Biochemist: The target is a bacterial transcriptional repressor: MRNEPQIEGLLRGAALRITAQRKAVLAAVHDHPHSDTDTVLAMTRARIGSVSHQAVYDALRTLTDAGLVRRIQPAGSLARYEARVGDNHHHLVCRSCGVVRDVDCAVGEAPCLTASDDGGFVVDEAEVVYWGLCPDCRSAPPDR

The starting binder is an antibody Fv: VH: QITLKESGPTLVKPTQTLTLTCTFSGFSLATSYGYTSWIRQPPGKALEWLASIWYADDKDYNPSLKSRLTVTKDTSKNQVVLTMTNMDPVDTATYYCARKGIGGKEYWGQGTLVTVSS VL: DIQMTQSPSSLSTSVGDRVTITCRASQDIYNYLAWYQQKPGKAPKLLIYDATNLYSGVASRFSGSGSGTDFTFTISSLQPEDVATYFCQQQRSAPFTFGQGTKLEIK

Structure prediction before any mutation:
């Protein structure tokens, strides 16, 4: 939930031109984390009216490249977008319904996990996906 | 150290087209977020913003001059280019390029005086 | 277009004095205002960005305040090297207009 000056401030801090599409897309991702592109498109249209698929794809790509949005694509799922960046957090994914939840980095700084062998790399991030059942799905009666 | 340098003709005749080039050293235009602006200053007068070009190739132009201005970037040459058509003596000014990056980091060229006269 | 009205147009004062320059925007520009110093024959030098933030390497006697439409630039204790022309610029929307400038001199 960010107001218009806060959204404009983020775009300005990343040295991006401020456009209605970029404001609407960034606001949508902030309000509804882990949304796929079609959901972001729908929310963007709700905010500013007519906008093309291509304009939303271009905005998401630009915002991701500028580090304002993160694109995640857990195996077997569509690409999703979130506004939490630079904190090396991780994700829980429900195998049954596909819901995604954030999990904080336990160390509080990147890289969150130390590799036992870094292979000579300068390691700056660790990505962890935890798979399981969300509370709703684990409580649902089993199908036969 | 990041530097910007304007280059181009210093004398232009009325009706001719001016082409100015801003060349960057110390960073890559192809990979660095930010935007480059062209600003001019007639002798003894205020600064006037002309055009800007962003990393994503978005462009803005001063609407009073938009029909005369084109800004482009050539990332392979690490350059931003301004073209201004139909020059007139009132366009005599020092022309600057300036760059703003992430976090408000800002760099200016030294400027180049362009005189428009017969 | 957003007009920037800067005052005064010129100012003559003494070393050690407090200097105040104002800019008023014709529309809300949030805090998207920069203050520049320009000496003769030189490119402008950024002093203050986003209305209040001191740019790297700039002396602490320079400061900025304000938001919305009314902005103030202050030199807390004027030094001889501060003789210059000072400009504000709004950076919210194109055209990114400058104030007319304030020429600062030492009497």
């Amino acid at each position: 939930m960010r107001n218009e000056p806060q959204i404009e401030g983020l775009l300005r801090g990343a040295a991006l031109r401020i456009t209605a599409q970029r404001k609407a897309v960034l606001a949508a991702v902030h309000d509804h984390p882990h949304s796929d592109t079609d959901t972001v498109l729908a929310m963007t249209r709700a905010r500013i009216g007519s906008v093309s698929h291509q304009a939303v794809y271009d905005a998401l790509r630009t915002l991701t490249d500028a580090g304002l949005v993160r694109r995640i694509q857990p195996a077997g799922s569509l690409a999703r977008y979130e506004a939490r960046v630079g904190d090396n957090h991780h994700h829980l994914v429900c195998r049954s319904c596909g819901v995604v939840r954030d999990v904080d980095c336990a160390v509080g700084e990147a890289p969150c996990l130390t590799a036992s062998d870094d292979g000579g790399f300068v390691v700056d991030e660790a990505e962890v996906v935890y798979w399981g059942l969300c509370p709703d799905c684990r409580s649902a009666p089993p199908d036969r | 150290q990041i530097t910007l340098k304007e280059s181009g003709p210093t004398l232009v005749k009325p009706t001719q087209t001016l082409t100015l080039t801003c060349t960057f050293s110390g960073f890559s235009l192809a990979t660095s977020y930010g935007y480059t602006s062209w600003i001019r200053q007639p002798p003894g007068k205020a600064l006037e913003w002309l055009a800007s070009i962003w990393y994503a190739d978005d462009k803005d132009y001063n609407p009073s001059l938009k029909s005369r201005l084109t800004v482009t970037k050539d990332t392979s040459k690490n350059q931003v280019v301004l073209t201004m058509t139909n020059m007139d003596p009132v366009d005599t000014a020092t022309y600057y390029c300036a760059r703003k990056g992430i976090g408000g980091k800002e760099y200016w060229g030294q400027g180049t005086l362009v005189t428009v006269s017969s | 277009d957003i007009q920037m009205t800067q005052s005064p147009s010129s100012l003559s004062t003494s070393v050690g004095d407090r200097v105040t320059i104002t800019c008023r925007a014709s529309q809300d520009i949030y805090n998207y205002l920069a203050w520049y110093q320009q000496k003769p024959g030189k490119a402008p030098k950024l002093l203050i960005y986003d209305a209040t933030n001191l740019y790297s390497g700039v002396a602490s006697r320079f400061s900025g305040s304000g938001s919305g439409t009314d902005f103030t630039f202050t030199i807390s204790s004027l030094q001889p090297e501060d003789v210059a022309t000072y400009f504000c610029q709004q950076q919210r929307s194109a055209p990114f207009t400058f104030g007319q400038g304030t020429k600062l001199e030492i009497k």

Where do they meet?

Structural biologist: On a mostly helical patch of the target, including P5, E8, R12, R22, D65 and A66, plus the loop from A15 to R17. Binder residues carry HC or LC for heavy or light chain, with sequential numbering along each chain. All structures and outcomes here are computed, and none rests on a measurement.

Biochemist: What happens with LC Y30N and LC Y32T together?

Structural biologist: The variant ranks lower than the start, which remains the incumbent. In CDR-L1, LC Y30 rests on target P5, while LC Y32 lies against E8 and R12 and hydrogen-bonds to the backbone of P5 and G9. Shorter side chains probably cover less of this helix, though the variant cannot be placed reliably.

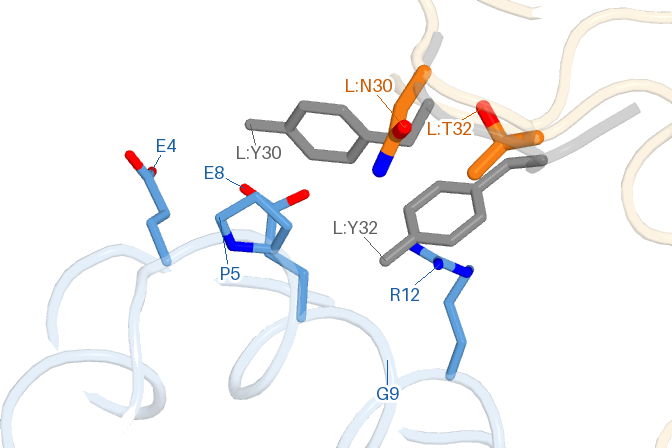
LC Y30N and LC Y32T near target P5, E8, G9 and R12, with old side chains gray, new ones orange and target residues blue. Only one of the repeated predictions is pictured each time, with dashes for its possible hydrogen bonds; the description keeps to bonds found in a majority of the models.

Biochemist: And HC D58Q with LC D50Q?

Structural biologist: Predicted affinity decreases sharply. HC D58 in CDR-H2 forms a salt bridge with target R22, and LC D50 in CDR-L2 forms one with R12. No trustworthy pose emerges, but neutral glutamine cannot supply either charge pair, which plausibly explains the combined loss.

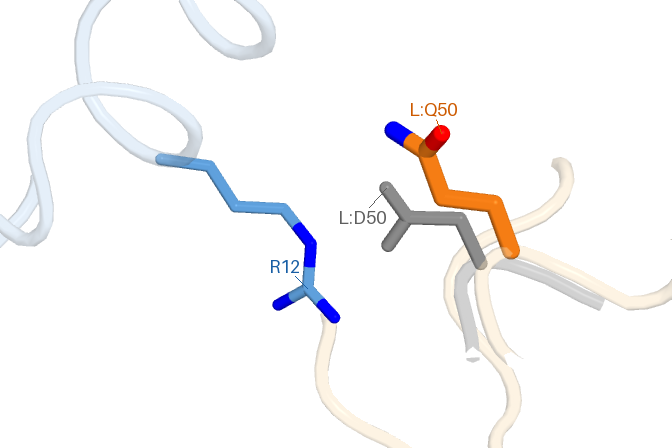
LC D50Q beside target R12, with the variant superimposed on the incumbent's pose.

Biochemist: What about HC G34Q plus LC Q91K?

Structural biologist: It underperforms in silico. HC G34 in CDR-H1 only grazes target A15, whereas LC Q91 in CDR-L3 hydrogen-bonds to R12 through both backbone and side chain. Lysine may repel that arginine, and glutamine may crowd the glycine's spot, but the new geometry is uncertain.

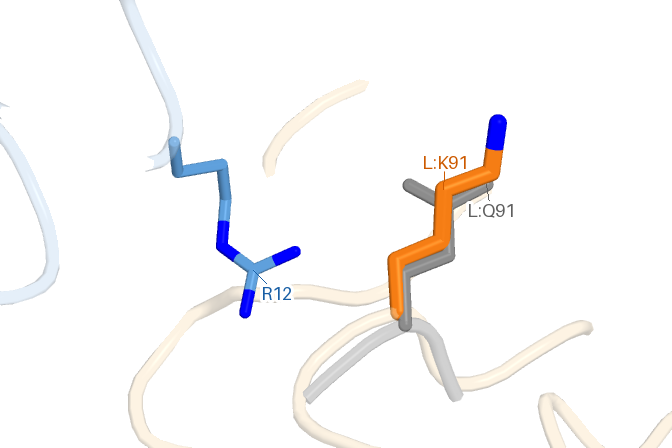
LC Q91K beside target R12.

Biochemist: How does HC W54R fare alone?

Structural biologist: It ranks far lower. This CDR-H2 tryptophan lies against target L16 and R17. Arginine gives up the broad ring and would bring positive charge toward R17. Both are likely liabilities, although the prediction settles on no clear arrangement.

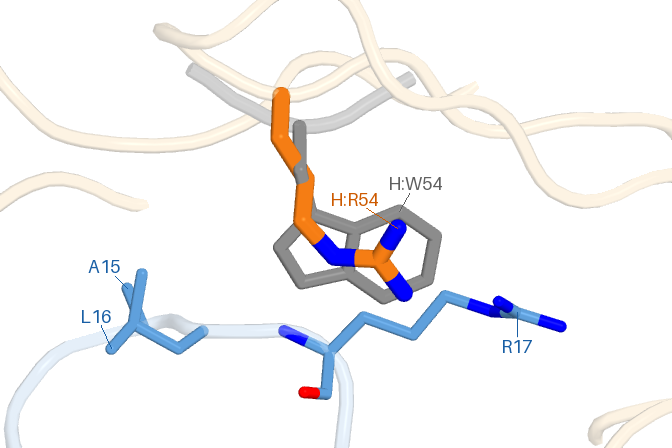
HC W54R near target A15, L16 and R17, overlaid on the incumbent's pose.

Biochemist: And HC K100L with LC Y30K?

Structural biologist: Predicted affinity decreases. HC K100 in CDR-H3 sits near the like-charged target R12, so leucine might be expected to relieve repulsion. However, LC Y30 also loses the ring that meets P5. With paired changes and no dependable structure, I cannot separate their effects.

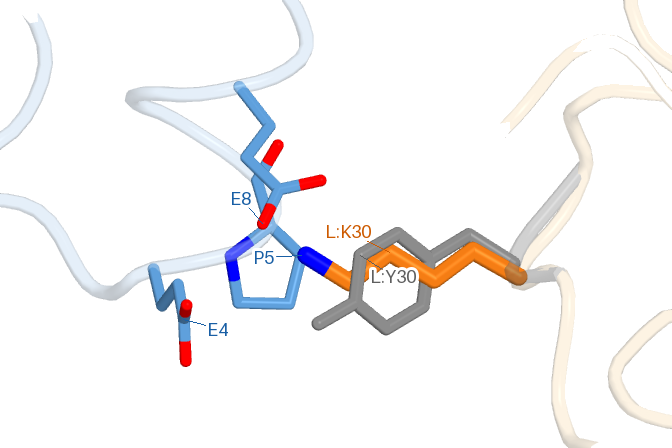
LC Y30K near target E4, P5 and E8, overlaid on the incumbent's pose.

Biochemist: What do HC Y33R and LC S93I do?

Structural biologist: This variant outperforms the start in silico by a wide margin and becomes the incumbent, carrying both changes forward. HC R33 in CDR-H1 does what the tyrosine does, packing against target D65 and A66 and hydrogen-bonding to the D65 backbone. LC position 93 in CDR-L3 makes no lasting target contact with either side chain. Elsewhere, LC Y30 gains packing against E8. Arginine may suit the acidic D65, but the contacts hardly explain so large a gain, and neither change can take sole credit.

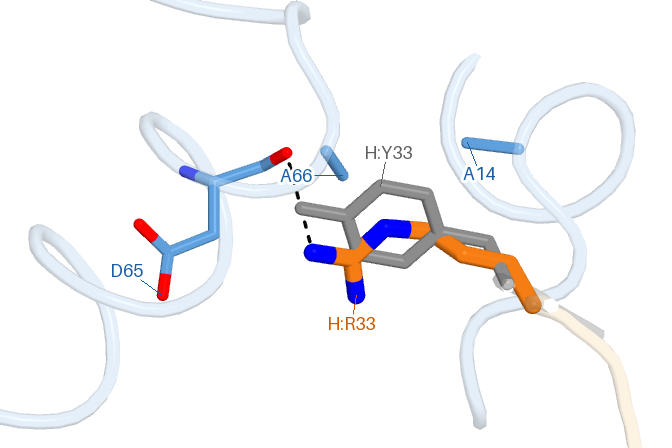
HC Y33R near target A14, D65 and A66.

Biochemist: On that background, what about HC D58I?

Structural biologist: There is a large decrease in predicted affinity. The aspartate lies against target R17 as well as pairing with R22, and isoleucine yields no credible placement. Together with the glutamine variant, this suggests that the position needs its negative charge.

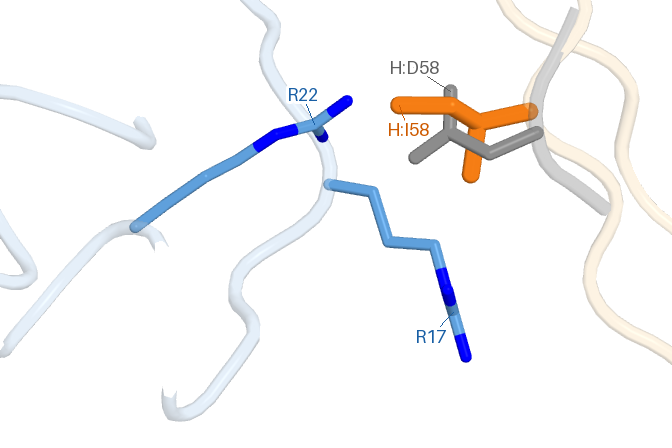
HC D58I near target R17 and R22, superimposed on the incumbent's pose.

Biochemist: And HC R33F with HC I102V?

Structural biologist: The ranking is about level, so the incumbent stays. HC F33 loses the backbone hydrogen bond but still packs against target D65 and A66, and adds L16. In CDR-H3, HC I102 rests on A14, while the shorter valine merely brushes G13, A14 and A15. The new packing may offset the losses, and positive charge at HC position 33 appears dispensable.

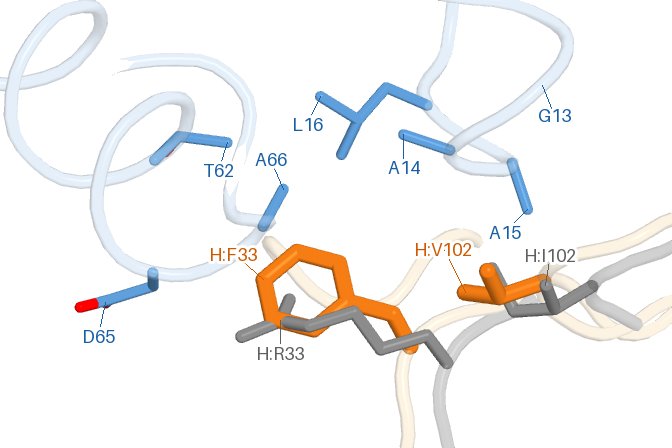
HC R33F and HC I102V near target G13 through L16, D65 and A66.

Biochemist: What comes of HC W54I with LC Y30R?

Structural biologist: That pair underperforms badly in silico, leaving the binding geometry unresolved. It removes the HC ring that covers target L16 and R17 and the LC ring that covers P5 and E8. Hydrophobicity alone may be insufficient to replace the tryptophan, though the LC change clouds that inference.

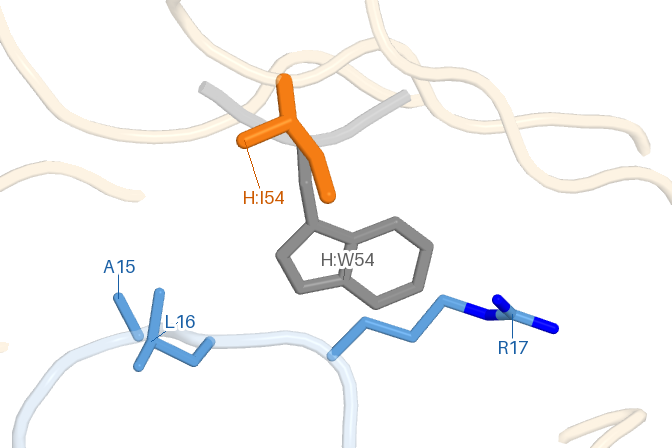
HC W54I near target A15, L16 and R17, overlaid on the incumbent's pose.

Biochemist: How about LC Q91G and LC R92P?

Structural biologist: The variant ranks much lower. Glycine loses the hydrogen bonds from LC Q91 to target R12, and proline trades the salt bridge between LC R92 and E8 for packing against R12. Other contacts shift too: HC R33 stops packing against D65, HC I102 leaves A14, and HC K100 no longer sits near R12. New hydrogen bonds, from HC R33 to the A14 backbone and from LC Y32 to E8, apparently fail to compensate.

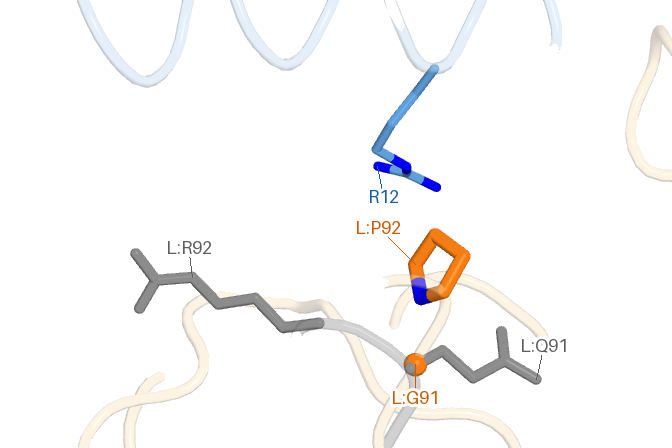
LC Q91G and LC R92P beside target R12, with the incumbent superimposed on the variant's pose.

Biochemist: What does HC Y35I do?

Structural biologist: Predicted affinity is essentially unchanged, and the tyrosine stays. This CDR-H1 residue only skims target A15, and isoleucine makes no consistent contact. HC R33 also loses its packing against D65, so both contacts seem to contribute little.

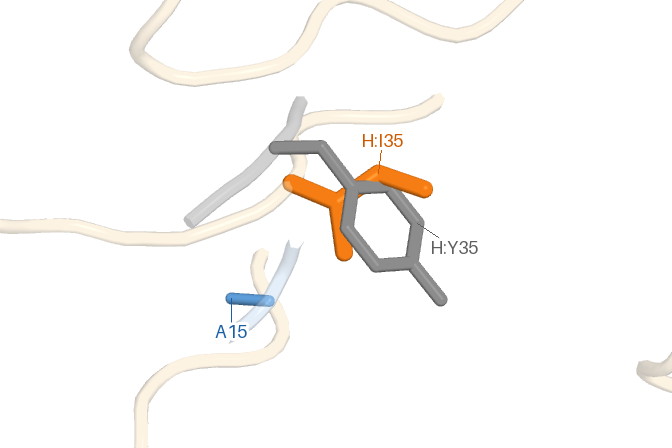
HC Y35I beside target A15.

Biochemist: And LC Y32H?

Structural biologist: It roughly ties with the incumbent and is not kept. Histidine gives up the tyrosine's packing against target E8 and its hydrogen bond to the G9 backbone, but stays against R12 and hydrogen-bonds to it. Meanwhile, HC W54 gains a hydrogen bond to the A15 backbone, LC Y30 gains one to E4, and LC Q91 packs against R12. A smaller polar ring seems an even trade.

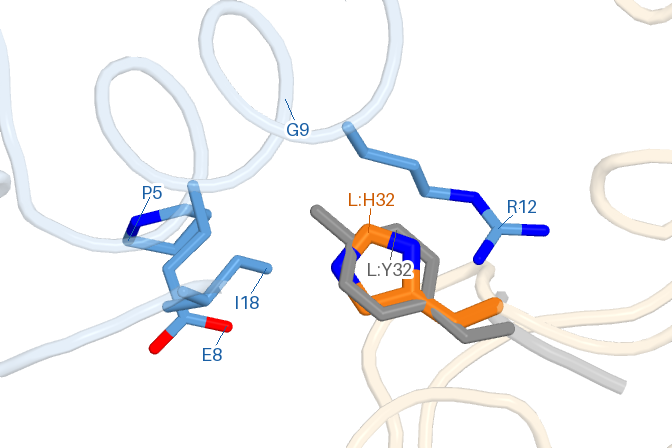
LC Y32H near target P5, E8, G9 and R12.

Biochemist: What about HC A56T?

Structural biologist: Predicted affinity increases, making this the incumbent. In CDR-H2, the alanine has only glancing contact with target R22, and threonine lightly touches L16, R22 and T62. The benefit may be indirect: neighboring HC Y55 now packs against A15 and L16, and HC R33 gains a hydrogen bond to the A66 backbone while losing its packing against D65.

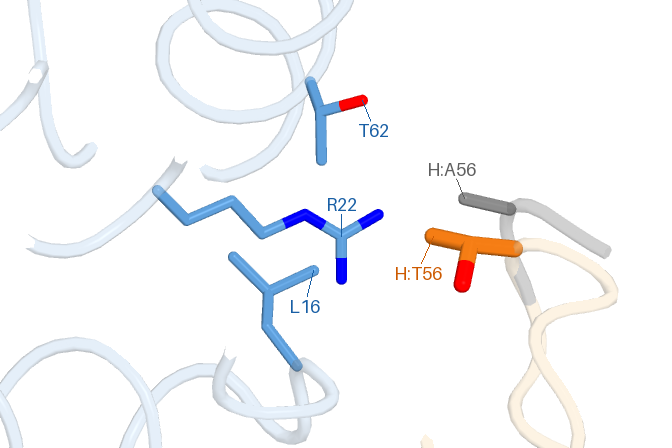
HC A56T near target L16, R22 and T62.

Biochemist: And HC D60W?

Structural biologist: It ranks far below the incumbent. HC D60 in CDR-H2 lies against target R17 and forms a salt bridge with it. Tryptophan removes the charge and adds bulk. Either could be responsible, and the modelled complex is too uncertain to distinguish them.

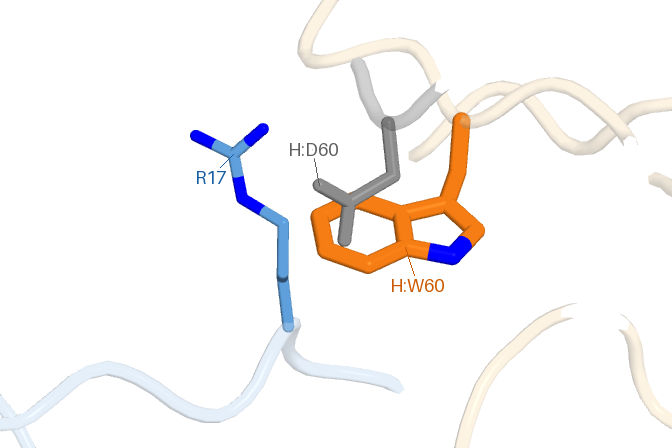
HC D60W beside target R17.

Biochemist: Which design ranks highest overall?

Structural biologist: The one carrying HC Y33R, HC A56T and LC S93I: VH: QITLKESGPTLVKPTQTLTLTCTFSGFSLATSRGYTSWIRQPPGKALEWLASIWYTDDKDYNPSLKSRLTVTKDTSKNQVVLTMTNMDPVDTATYYCARKGIGGKEYWGQGTLVTVSS VL: DIQMTQSPSSLSTSVGDRVTITCRASQDIYNYLAWYQQKPGKAPKLLIYDATNLYSGVASRFSGSGSGTDFTFTISSLQPEDVATYFCQQQRIAPFTFGQGTKLEIK

It ranks far higher than the start, with moderate confidence in its predicted interface.

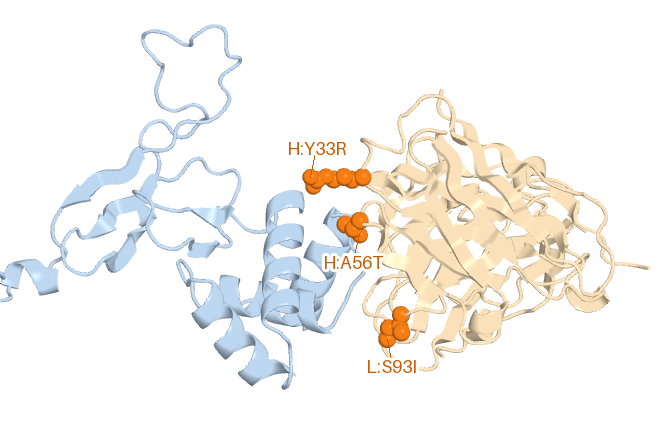
The whole final complex, with the target pale blue, the binder pale orange, and HC Y33R, HC A56T and LC S93I as orange spheres.

Biochemist: So what does this target want from a binder?

Structural biologist: The predictions favor acids facing its arginines: HC D58 at target R22, HC D60 at R17 and, on evidence from a paired change, LC D50 at R12. They also favor aromatic cover, with HC W54 and HC Y55 over the A15 to R17 loop, and LC Y30 and LC Y32 along the helix from P5 to R12. Threonine is preferred to alanine at HC position 56. In CDR-L3, they favor keeping LC Q91 hydrogen-bonded to R12 together with LC R92 paired with E8.

HC R33 with LC S93I is favored as a pair, although phenylalanine at HC position 33 does about as well alongside HC V102. Histidine is tolerated at LC position 32, as is isoleucine at HC position 35. The predictions argue against neutralizing the aspartates, replacing the rings of HC W54 or CDR-L1 with nonaromatic side chains and, probably, adding positive charge beside target R12 or R17.